Biochemist: A lone tyrosine sits among the lysines, arginines and glutamates of this site on 2-oxo-4-hydroxy-4-carboxy-5-ureidoimidazoline decarboxylase, from Alphaproteobacteria.

The target reads: MTNKIINFENKSFTEKEFITLFDSIYEHSSWVIINIIKNKSSIPEKLEDLKLKMKEQVEKSSDESKLKLLRSHPELGIKKNKLSSLTKSSQKEQKSAGLDQCSEEEYKNIKLLNKKYREKFDFPFIIAVKGLTRVDVINAMNTRINNNYQEEFLTALKEVHKIAKIRFDTLII

The starting design, a 78-residue minibinder, reads: NINIIIMLAATAIMLAIAPILRTLLRIQARYGPLMSPGDQKRLRKAIYRLKDAYSDAEDEYFRNDDKLYEQLFGKRPQ

Predicted complex (target, then binder):
């Protein structure tokens, strides 16, 4: 058995270590980093190059893979007592917009909007919440529900890439 | 007490839904990739509807638990 060593940012990693470091950048979508490692000649040695390669993996993937990525994201506005069911990244992101502190009226409104959005588009509402308030999120939901399917599919995918960039920026290598 | 009656009804709904939802999630995980796209969509929508129904019952339970606590003890401490 060949043990592959990946040189990255002037450090050495096993394949398992490398995958574990980056498998949460795209929500529940470790196939993104795994596909890069399968092509050994194109494994980047610098973080900025890896960011581009991972985005490329998503962009060149089938619509089915893209939809699976979108559908892996949690809904926004989860009640505080269920927050532990989310990944730590998702918990931090929702807390940053105060989505764990919704009033009962705000919670009911977001829950209804999530249901309407999912019924229309068949994937959850996705927005990078860094720097947004709860009001900003609700306004975005009310505006984006009016998009057609293709427009919203592309918008959601753009937001997935924004989330990924934010997660890269918080990574400690 | 009306709050207790509502909590019992919500519990019954959750207990009825939970095993069905567990079974559908196992079917989706194991057999989903083998299903037609249409069947995948139907299963996905069924799962969502059950999750929504469970969540609504759970919300109703805790809303009435909070009301009952306040009737008996006043505001919850933090």

How do they meet?

Structural biologist: Every structure and outcome here is a computer prediction, unconfirmed by experiment. The binder's second helix runs along the site, mostly pairing charges. Its Arg44 and Arg63 reach the target's Asp122 and Glu104 at opposite ends, and its Asp59 hydrogen-bonds to that tyrosine, Tyr107. Each mutant is built on and compared with the incumbent, the best design so far.

Biochemist: Is Ser55→Glu/Glu58→Asp/Arg63→Glu expected to enhance or reduce affinity?

Structural biologist: Expected to reduce it, so the start stays. Glu55 trades serine's hydrogen bond to target Lys111 for one to Tyr107, while Asp58 keeps the salt bridge to target Lys82. Glu63 pairs with the target's Lys108 but faces like-charged Glu104. Adding acid near lysines is apparently not enough.

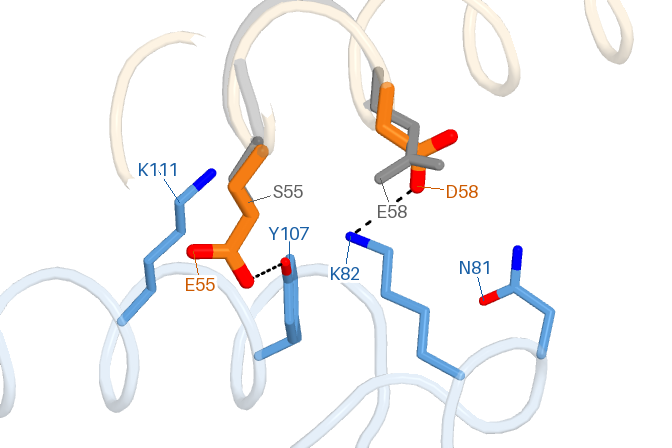
Ser55→Glu and Glu58→Asp near target Lys82, Tyr107 and Lys111, with old side chains gray, new ones orange and target residues blue. These views use one predicted model apiece and draw its polar contacts as dashes; the discussion ignores those that don't recur across predictions.

Biochemist: Suppose Arg63→Tyr were introduced. What would happen to binding?

Structural biologist: Probably little change, and it is not kept. Tyrosine makes no lasting contact. Arginine bridges to target Glu104 but also sits near Lys108, so attraction and repulsion may roughly cancel.

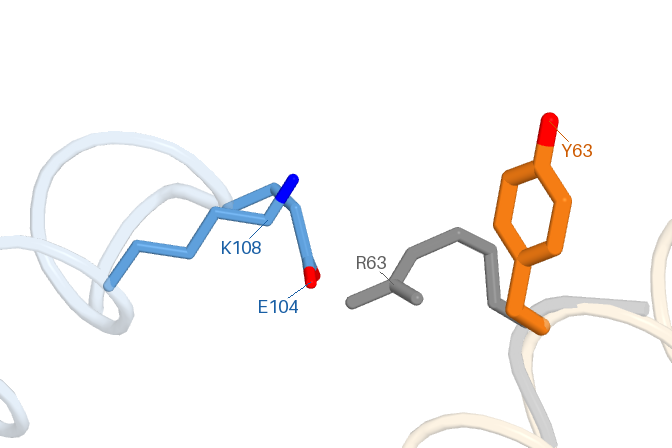
Arg63→Tyr beside target Glu104 and Lys108.

Biochemist: What is your best estimate for Asp52→Trp: does it strengthen, weaken or preserve binding?

Structural biologist: Strengthens, by this estimate, and it becomes the incumbent. Aspartate's salt bridge to target Arg118 gives way to a ring lying against Lys111 and Lys115. Lysine's charge sits at the tip of a hydrocarbon stem, and covering those stems plausibly explains the gain. Binder Asp56 loses its bridge to Lys111, but binder Tyr48 gains a hydrogen bond to target Glu75 and contact with Lys115.

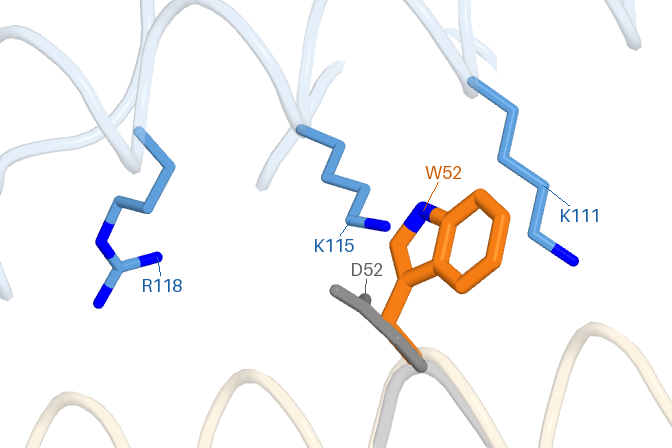
Asp52→Trp with target Lys111, Lys115 and Arg118.

Biochemist: Is Tyr48→His/Arg49→Asn/Arg63→Lys predicted to be a stronger binder?

Structural biologist: No, a far weaker one, with no reliable placement on the target. In the incumbent, Tyr48 lies against the target's Glu75, Lys115 and Arg118, and Arg49 bridges to Glu119. Shorter side chains may fall short of those partners.

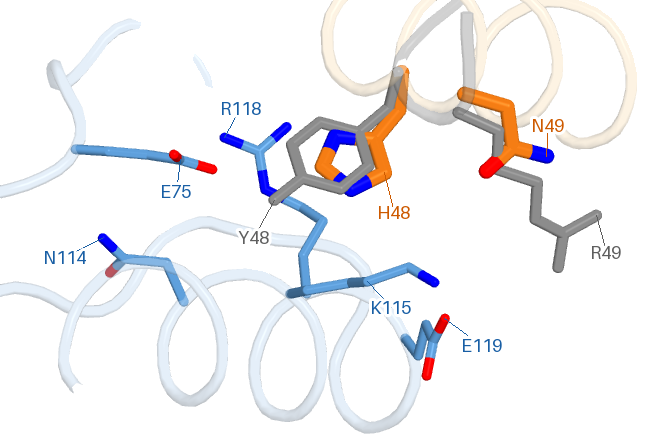
Tyr48→His and Arg49→Asn near target Glu75, Lys115, Arg118 and Glu119.

Biochemist: Characterise the predicted effect of Arg49→Lys/Glu58→Gln/Asp59→Tyr.

Structural biologist: Very unfavourable, and the binding position becomes uncertain. Lys49 stays positive, but the other two substitutions remove the charges that pair with target Lys82 and Lys111. Tyrosine may also crowd the target's Tyr107.

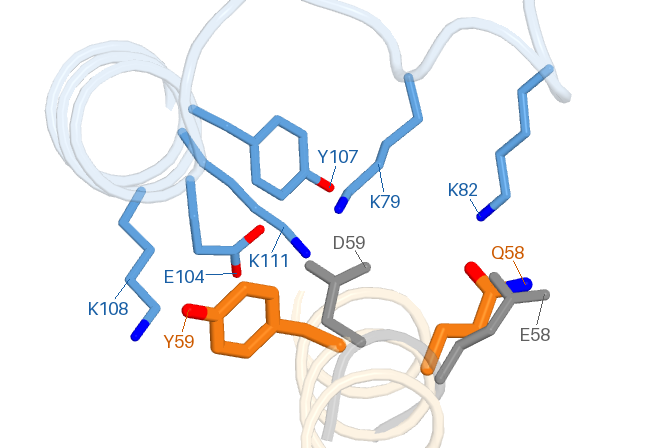
Asp59→Tyr and Glu58→Gln, overlaid on the earlier pose, near target Lys82, Tyr107 and Lys111.

Biochemist: Does Lys41→Asn/Arg44→Lys/Trp52→Glu impair predicted binding?

Structural biologist: Yes, severely, leaving no dependable arrangement. Lys41 only grazes target Asp122, whereas Arg44 forms a salt bridge with it that lysine might not reproduce. Glu52 gives up the ring covering target Lys111 and Lys115, a likely cost.

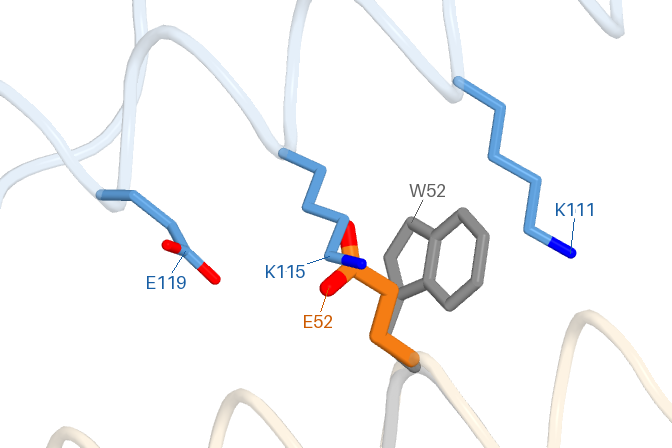
Trp52→Glu, overlaid on the earlier pose, with target Lys111, Lys115 and Glu119.

Biochemist: Should we expect Lys41→Ala/Arg44→Glu/Ser55→Arg to raise or lower affinity?

Structural biologist: To lower it greatly; the binder finds no convincing seat. Glu44 would face the target's acidic Asp122, and Arg55 would put a bulky positive group where serine hydrogen-bonds to target Lys111. Either repulsion could contribute.

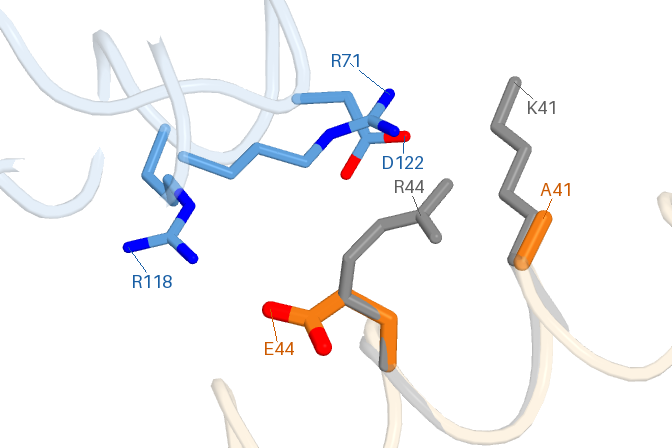
Arg44→Glu and Lys41→Ala, overlaid on the earlier pose, near target Arg71, Arg118 and Asp122.

Biochemist: Suppose the binder carried Arg44→Trp/Arg49→Asn/Arg63→Tyr. What then?

Structural biologist: Binding would probably weaken sharply, and the docking is unreliable. Tyr63 alone is about neutral in the starting design, so suspicion falls on losing the arginines that pair with target Asp122 and Glu119.

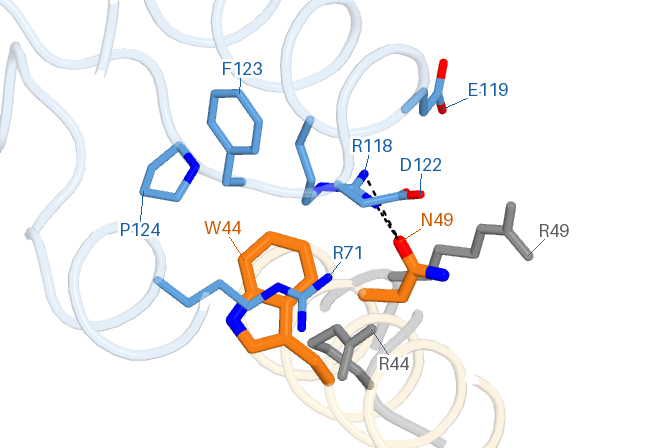
Arg44→Trp and Arg49→Asn near target Arg71, Glu119 and Asp122.

Biochemist: How would you estimate the effect of Tyr48→Phe/Glu58→Asp/Asp59→Met on binding?

Structural biologist: It weakens, by this estimate, and the binder moves to another patch. Phe48 now meets the target's Asp63, Leu67, Tyr149 and Phe153; Met59 meets its Asn148 and Gln150; Asp58 just brushes Asn148. Without the hydroxyl for target Glu75 and the carboxylate for Tyr107 and Lys111, the original site may lose its appeal.

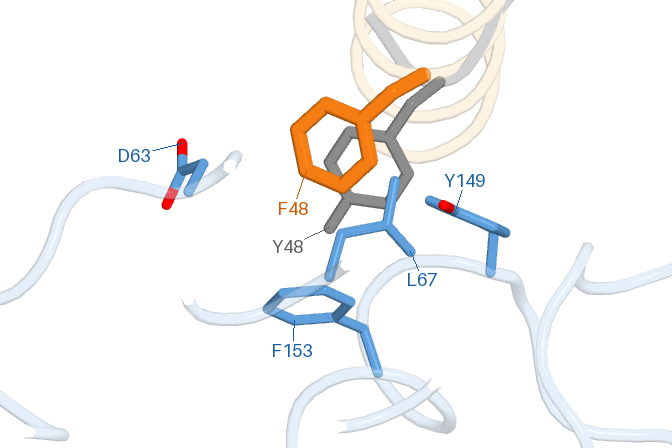
Tyr48→Phe, with the old binder overlaid on the new pose, among target Asp63, Leu67, Tyr149 and Phe153.

Biochemist: Is Lys41→His/Lys45→Glu/Tyr48→Phe expected to bind more strongly?

Structural biologist: No, much more weakly, without a trustworthy placement. Lys45 hydrogen-bonds to the backbone of target Glu119, and glutamate would bring negative charge to an acidic corner. Phe48 again lacks the hydroxyl for target Glu75.

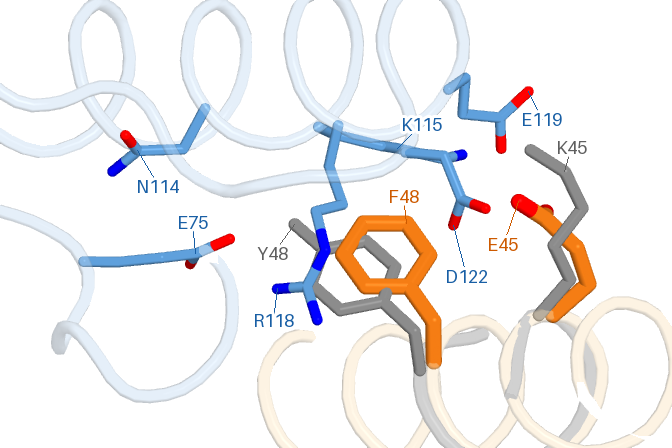
Tyr48→Phe and Lys45→Glu, overlaid on the earlier pose, near target Glu75, Glu119 and Asp122.

Biochemist: How would you characterise Arg49→Ala/Asp56→Pro/Asp59→Asn?

Structural biologist: Predicted binding suffers badly, and no arrangement is credible. The charges facing target Glu119 and Lys111 go together. Asp56 hardly contacts the target, but proline lacks a backbone amide hydrogen and could distort the helix.

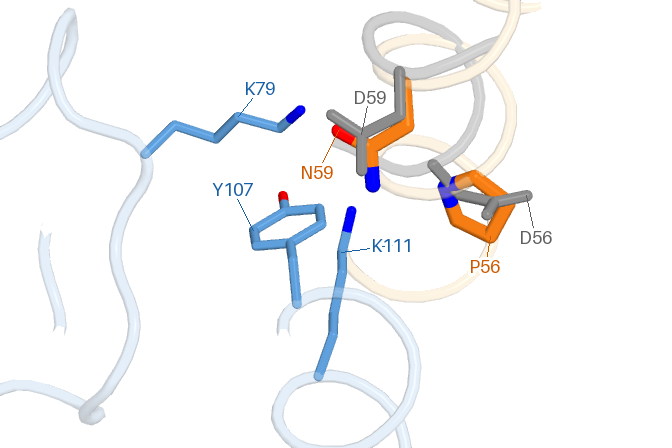
Asp59→Asn and Asp56→Pro, overlaid on the earlier pose, near target Lys79, Tyr107 and Lys111.

Biochemist: Is Arg49→Trp predicted to impair binding?

Structural biologist: Yes, heavily, leaving the binder's position in doubt. Here one substitution suffices. Tryptophan cannot replace the salt bridge to target Glu119, and its bulk may fit poorly. The Trp52 design remains the incumbent.

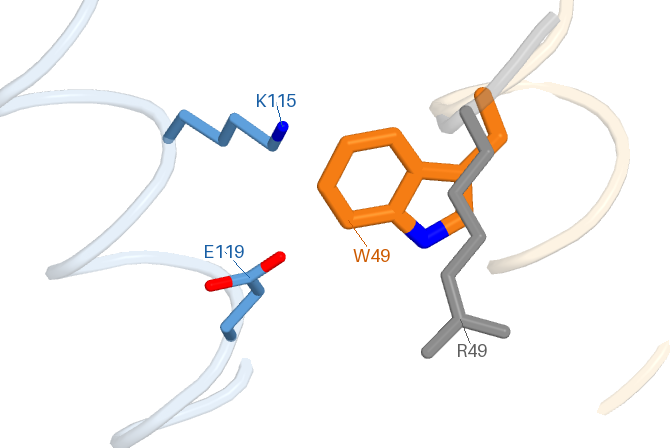
Arg49→Trp beside target Lys115 and Glu119.

Biochemist: Is Asn3→Tyr/Lys45→Leu/Leu50→Ala expected to be affinity-enhancing or affinity-reducing?

Structural biologist: Expected to be enhancing, and all three carry forward. Leu45 rests against target Glu119 instead of hydrogen-bonding to its backbone. Binder Tyr48 and Trp52 gain hydrogen bonds to the backbone of target Lys115 and Lys111, respectively, suggesting a closer fit. Positions 3, in the first helix, and 50 make no steady contact, but could act through the fold, so leucine cannot take sole credit.

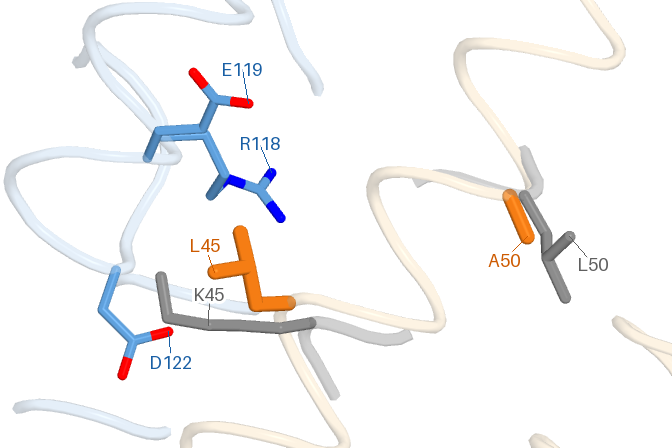
Lys45→Leu and Leu50→Ala near target Arg118, Glu119 and Asp122.

Biochemist: What would happen with Tyr48→Trp/Trp52→Asp/Lys75→Arg?

Structural biologist: Binding would probably weaken a great deal. Trp48 still hydrogen-bonds to target Glu75 but loses tyrosine's bonds to the backbone of Asn114 and Lys115. Asp52 and binder Asp56 bridge to target Lys111, yet the ring at 52 and its backbone bond are gone. The binder's loop position 75 stays clear of the target. The new charge pairs seem poor compensation for the lost fit.

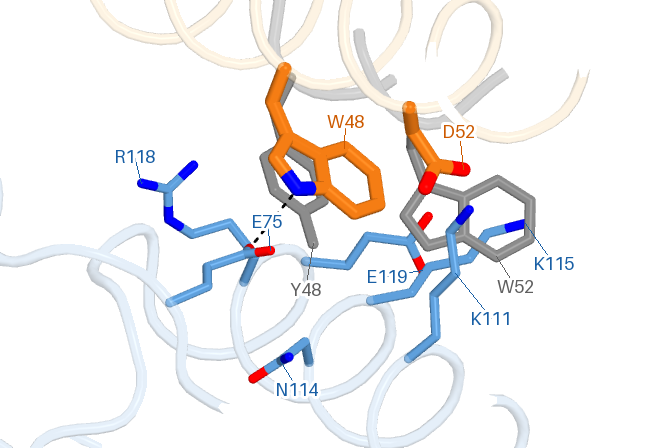
Tyr48→Trp and Trp52→Asp near target Glu75, Lys111, Asn114 and Lys115.

Biochemist: By your best estimate, does Arg63→Ala strengthen, weaken or preserve binding?

Structural biologist: Preserves it, by this estimate, so the incumbent stands. Alanine loses both the bridge to target Glu104 and the repulsion from Lys108. As with tyrosine, the arginine appears dispensable.

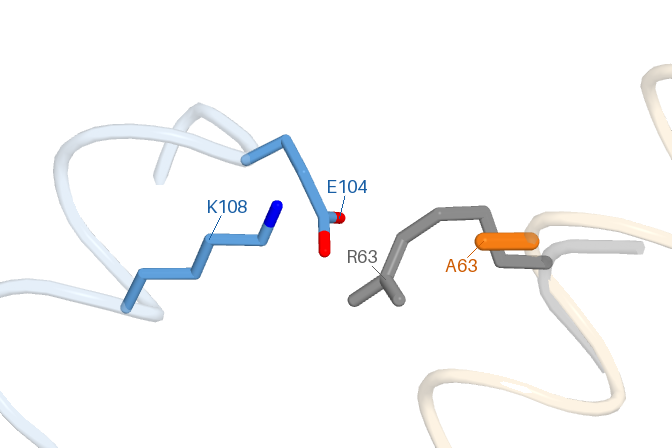
Arg63→Ala beside target Glu104 and Lys108.

Biochemist: Is Phe62→Asp a stronger binder in the prediction?

Structural biologist: No, it binds about as well and is not adopted. Phenylalanine has no stable target contact, and aspartate only skims target Lys79. Binder Asp59 gains a bridge to that lysine without evident benefit, perhaps because exposed charges are already well solvated.

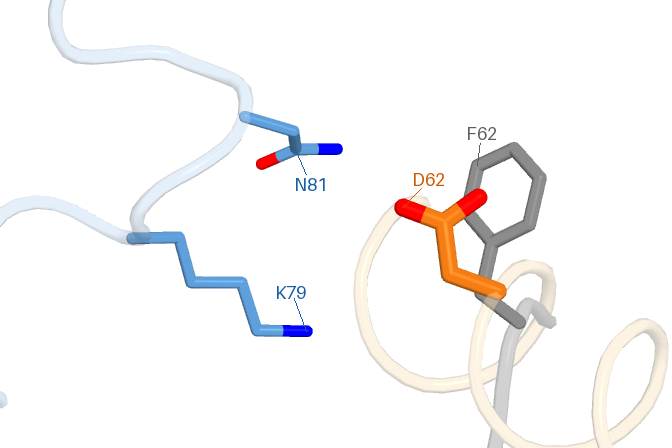
Phe62→Asp near target Lys79 and Asn81.

Biochemist: Characterise the expected effect of Arg22→Phe/Asp56→Trp/Arg63→Asn.

Structural biologist: Favourable: predicted binding improves, making this the incumbent. Where Asp56 scarcely reaches target Lys111, tryptophan spreads across Lys108, Lys111 and Leu112, and binder Trp52 now touches Leu112 too. Asn63 hydrogen-bonds to target Glu104 without repelling Lys108. Binder Glu60 and Asp59 gain bridges to target Lys108 and Lys79, respectively. Position 22, in the first helix, stays off the interface. The added nonpolar contact is an appealing explanation, but no mutant isolates it.

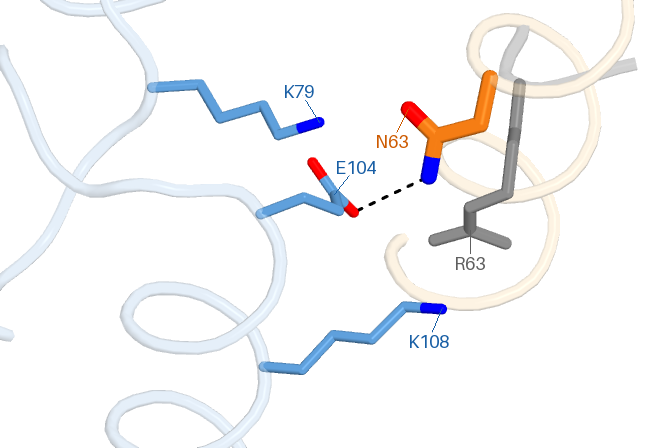
Arg63→Asn with target Lys79, Glu104 and Lys108.

Biochemist: Does Trp52→Tyr/Asp59→Trp/Asn63→His impair modelled binding?

Structural biologist: Yes, drastically, with no secure placement. Tyrosine offers a smaller ring to target Lys111, Leu112 and Lys115, and histidine may not preserve the bond to Glu104. Trp59 removes a carboxylate serving target Lys79, Tyr107 and Lys111, which may be the largest cost.

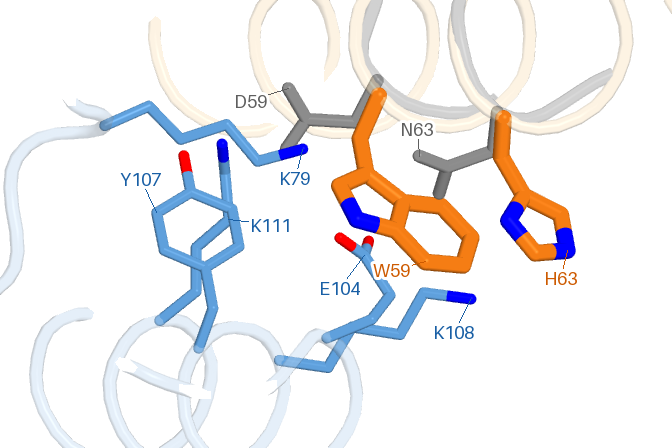
Asp59→Trp and Asn63→His, overlaid on the earlier pose, near target Lys79, Glu104, Tyr107 and Lys111.

Biochemist: Which design comes out best?

Structural biologist: The one combining Asp52→Trp, Asn3→Tyr/Lys45→Leu/Leu50→Ala and Arg22→Phe/Asp56→Trp/Arg63→Asn. Its interface is modelled with confidence, and its predicted binding is far better than the start's.

Its sequence is: NIYIIIMLAATAIMLAIAPILFTLLRIQARYGPLMSPGDQKRLRLAIYRAKWAYSWAEDEYFNNDDKLYEQLFGKRPQ

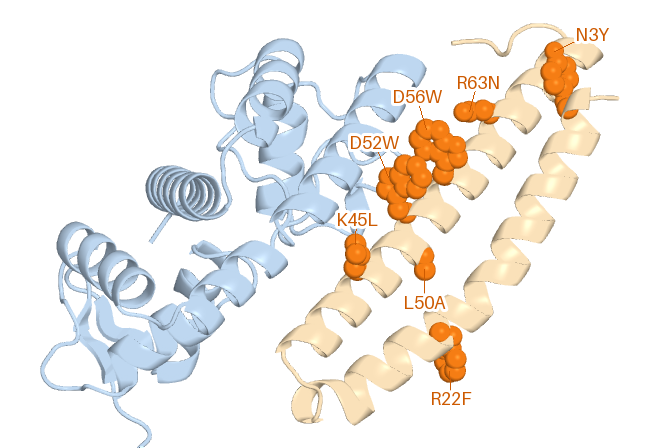
The final complex, target pale blue and binder pale orange, with side chains that differ from the start as orange spheres.

Biochemist: What does this target want from a binder?

Structural biologist: The predictions favour one helix that covers the target's lysine stems with rings and pairs charges around them. Tryptophans at binder positions 52 and 56 cover the target's Lys108, Lys111, Leu112 and Lys115, with direct evidence only for 52. Position 48 suits tyrosine, which offers both a ring and hydrogen bonds.

At the target's acidic corner, the predictions favour binder Arg44 and Arg49 for Asp122 and Glu119, with Leu45 alongside. Farther along, they favour binder Ser55 for Lys111, acids at 58 and 60 for Lys82 and Lys108, and Asp59 for Lys79, Tyr107 and Lys111. Binder positions 62 and 63 appear tolerant.

They disfavour tryptophan at 49, acids at 44, 45 or 52, proline within the helix, and replacing Tyr48 or Asp59, although most of those warnings come from combined substitutions.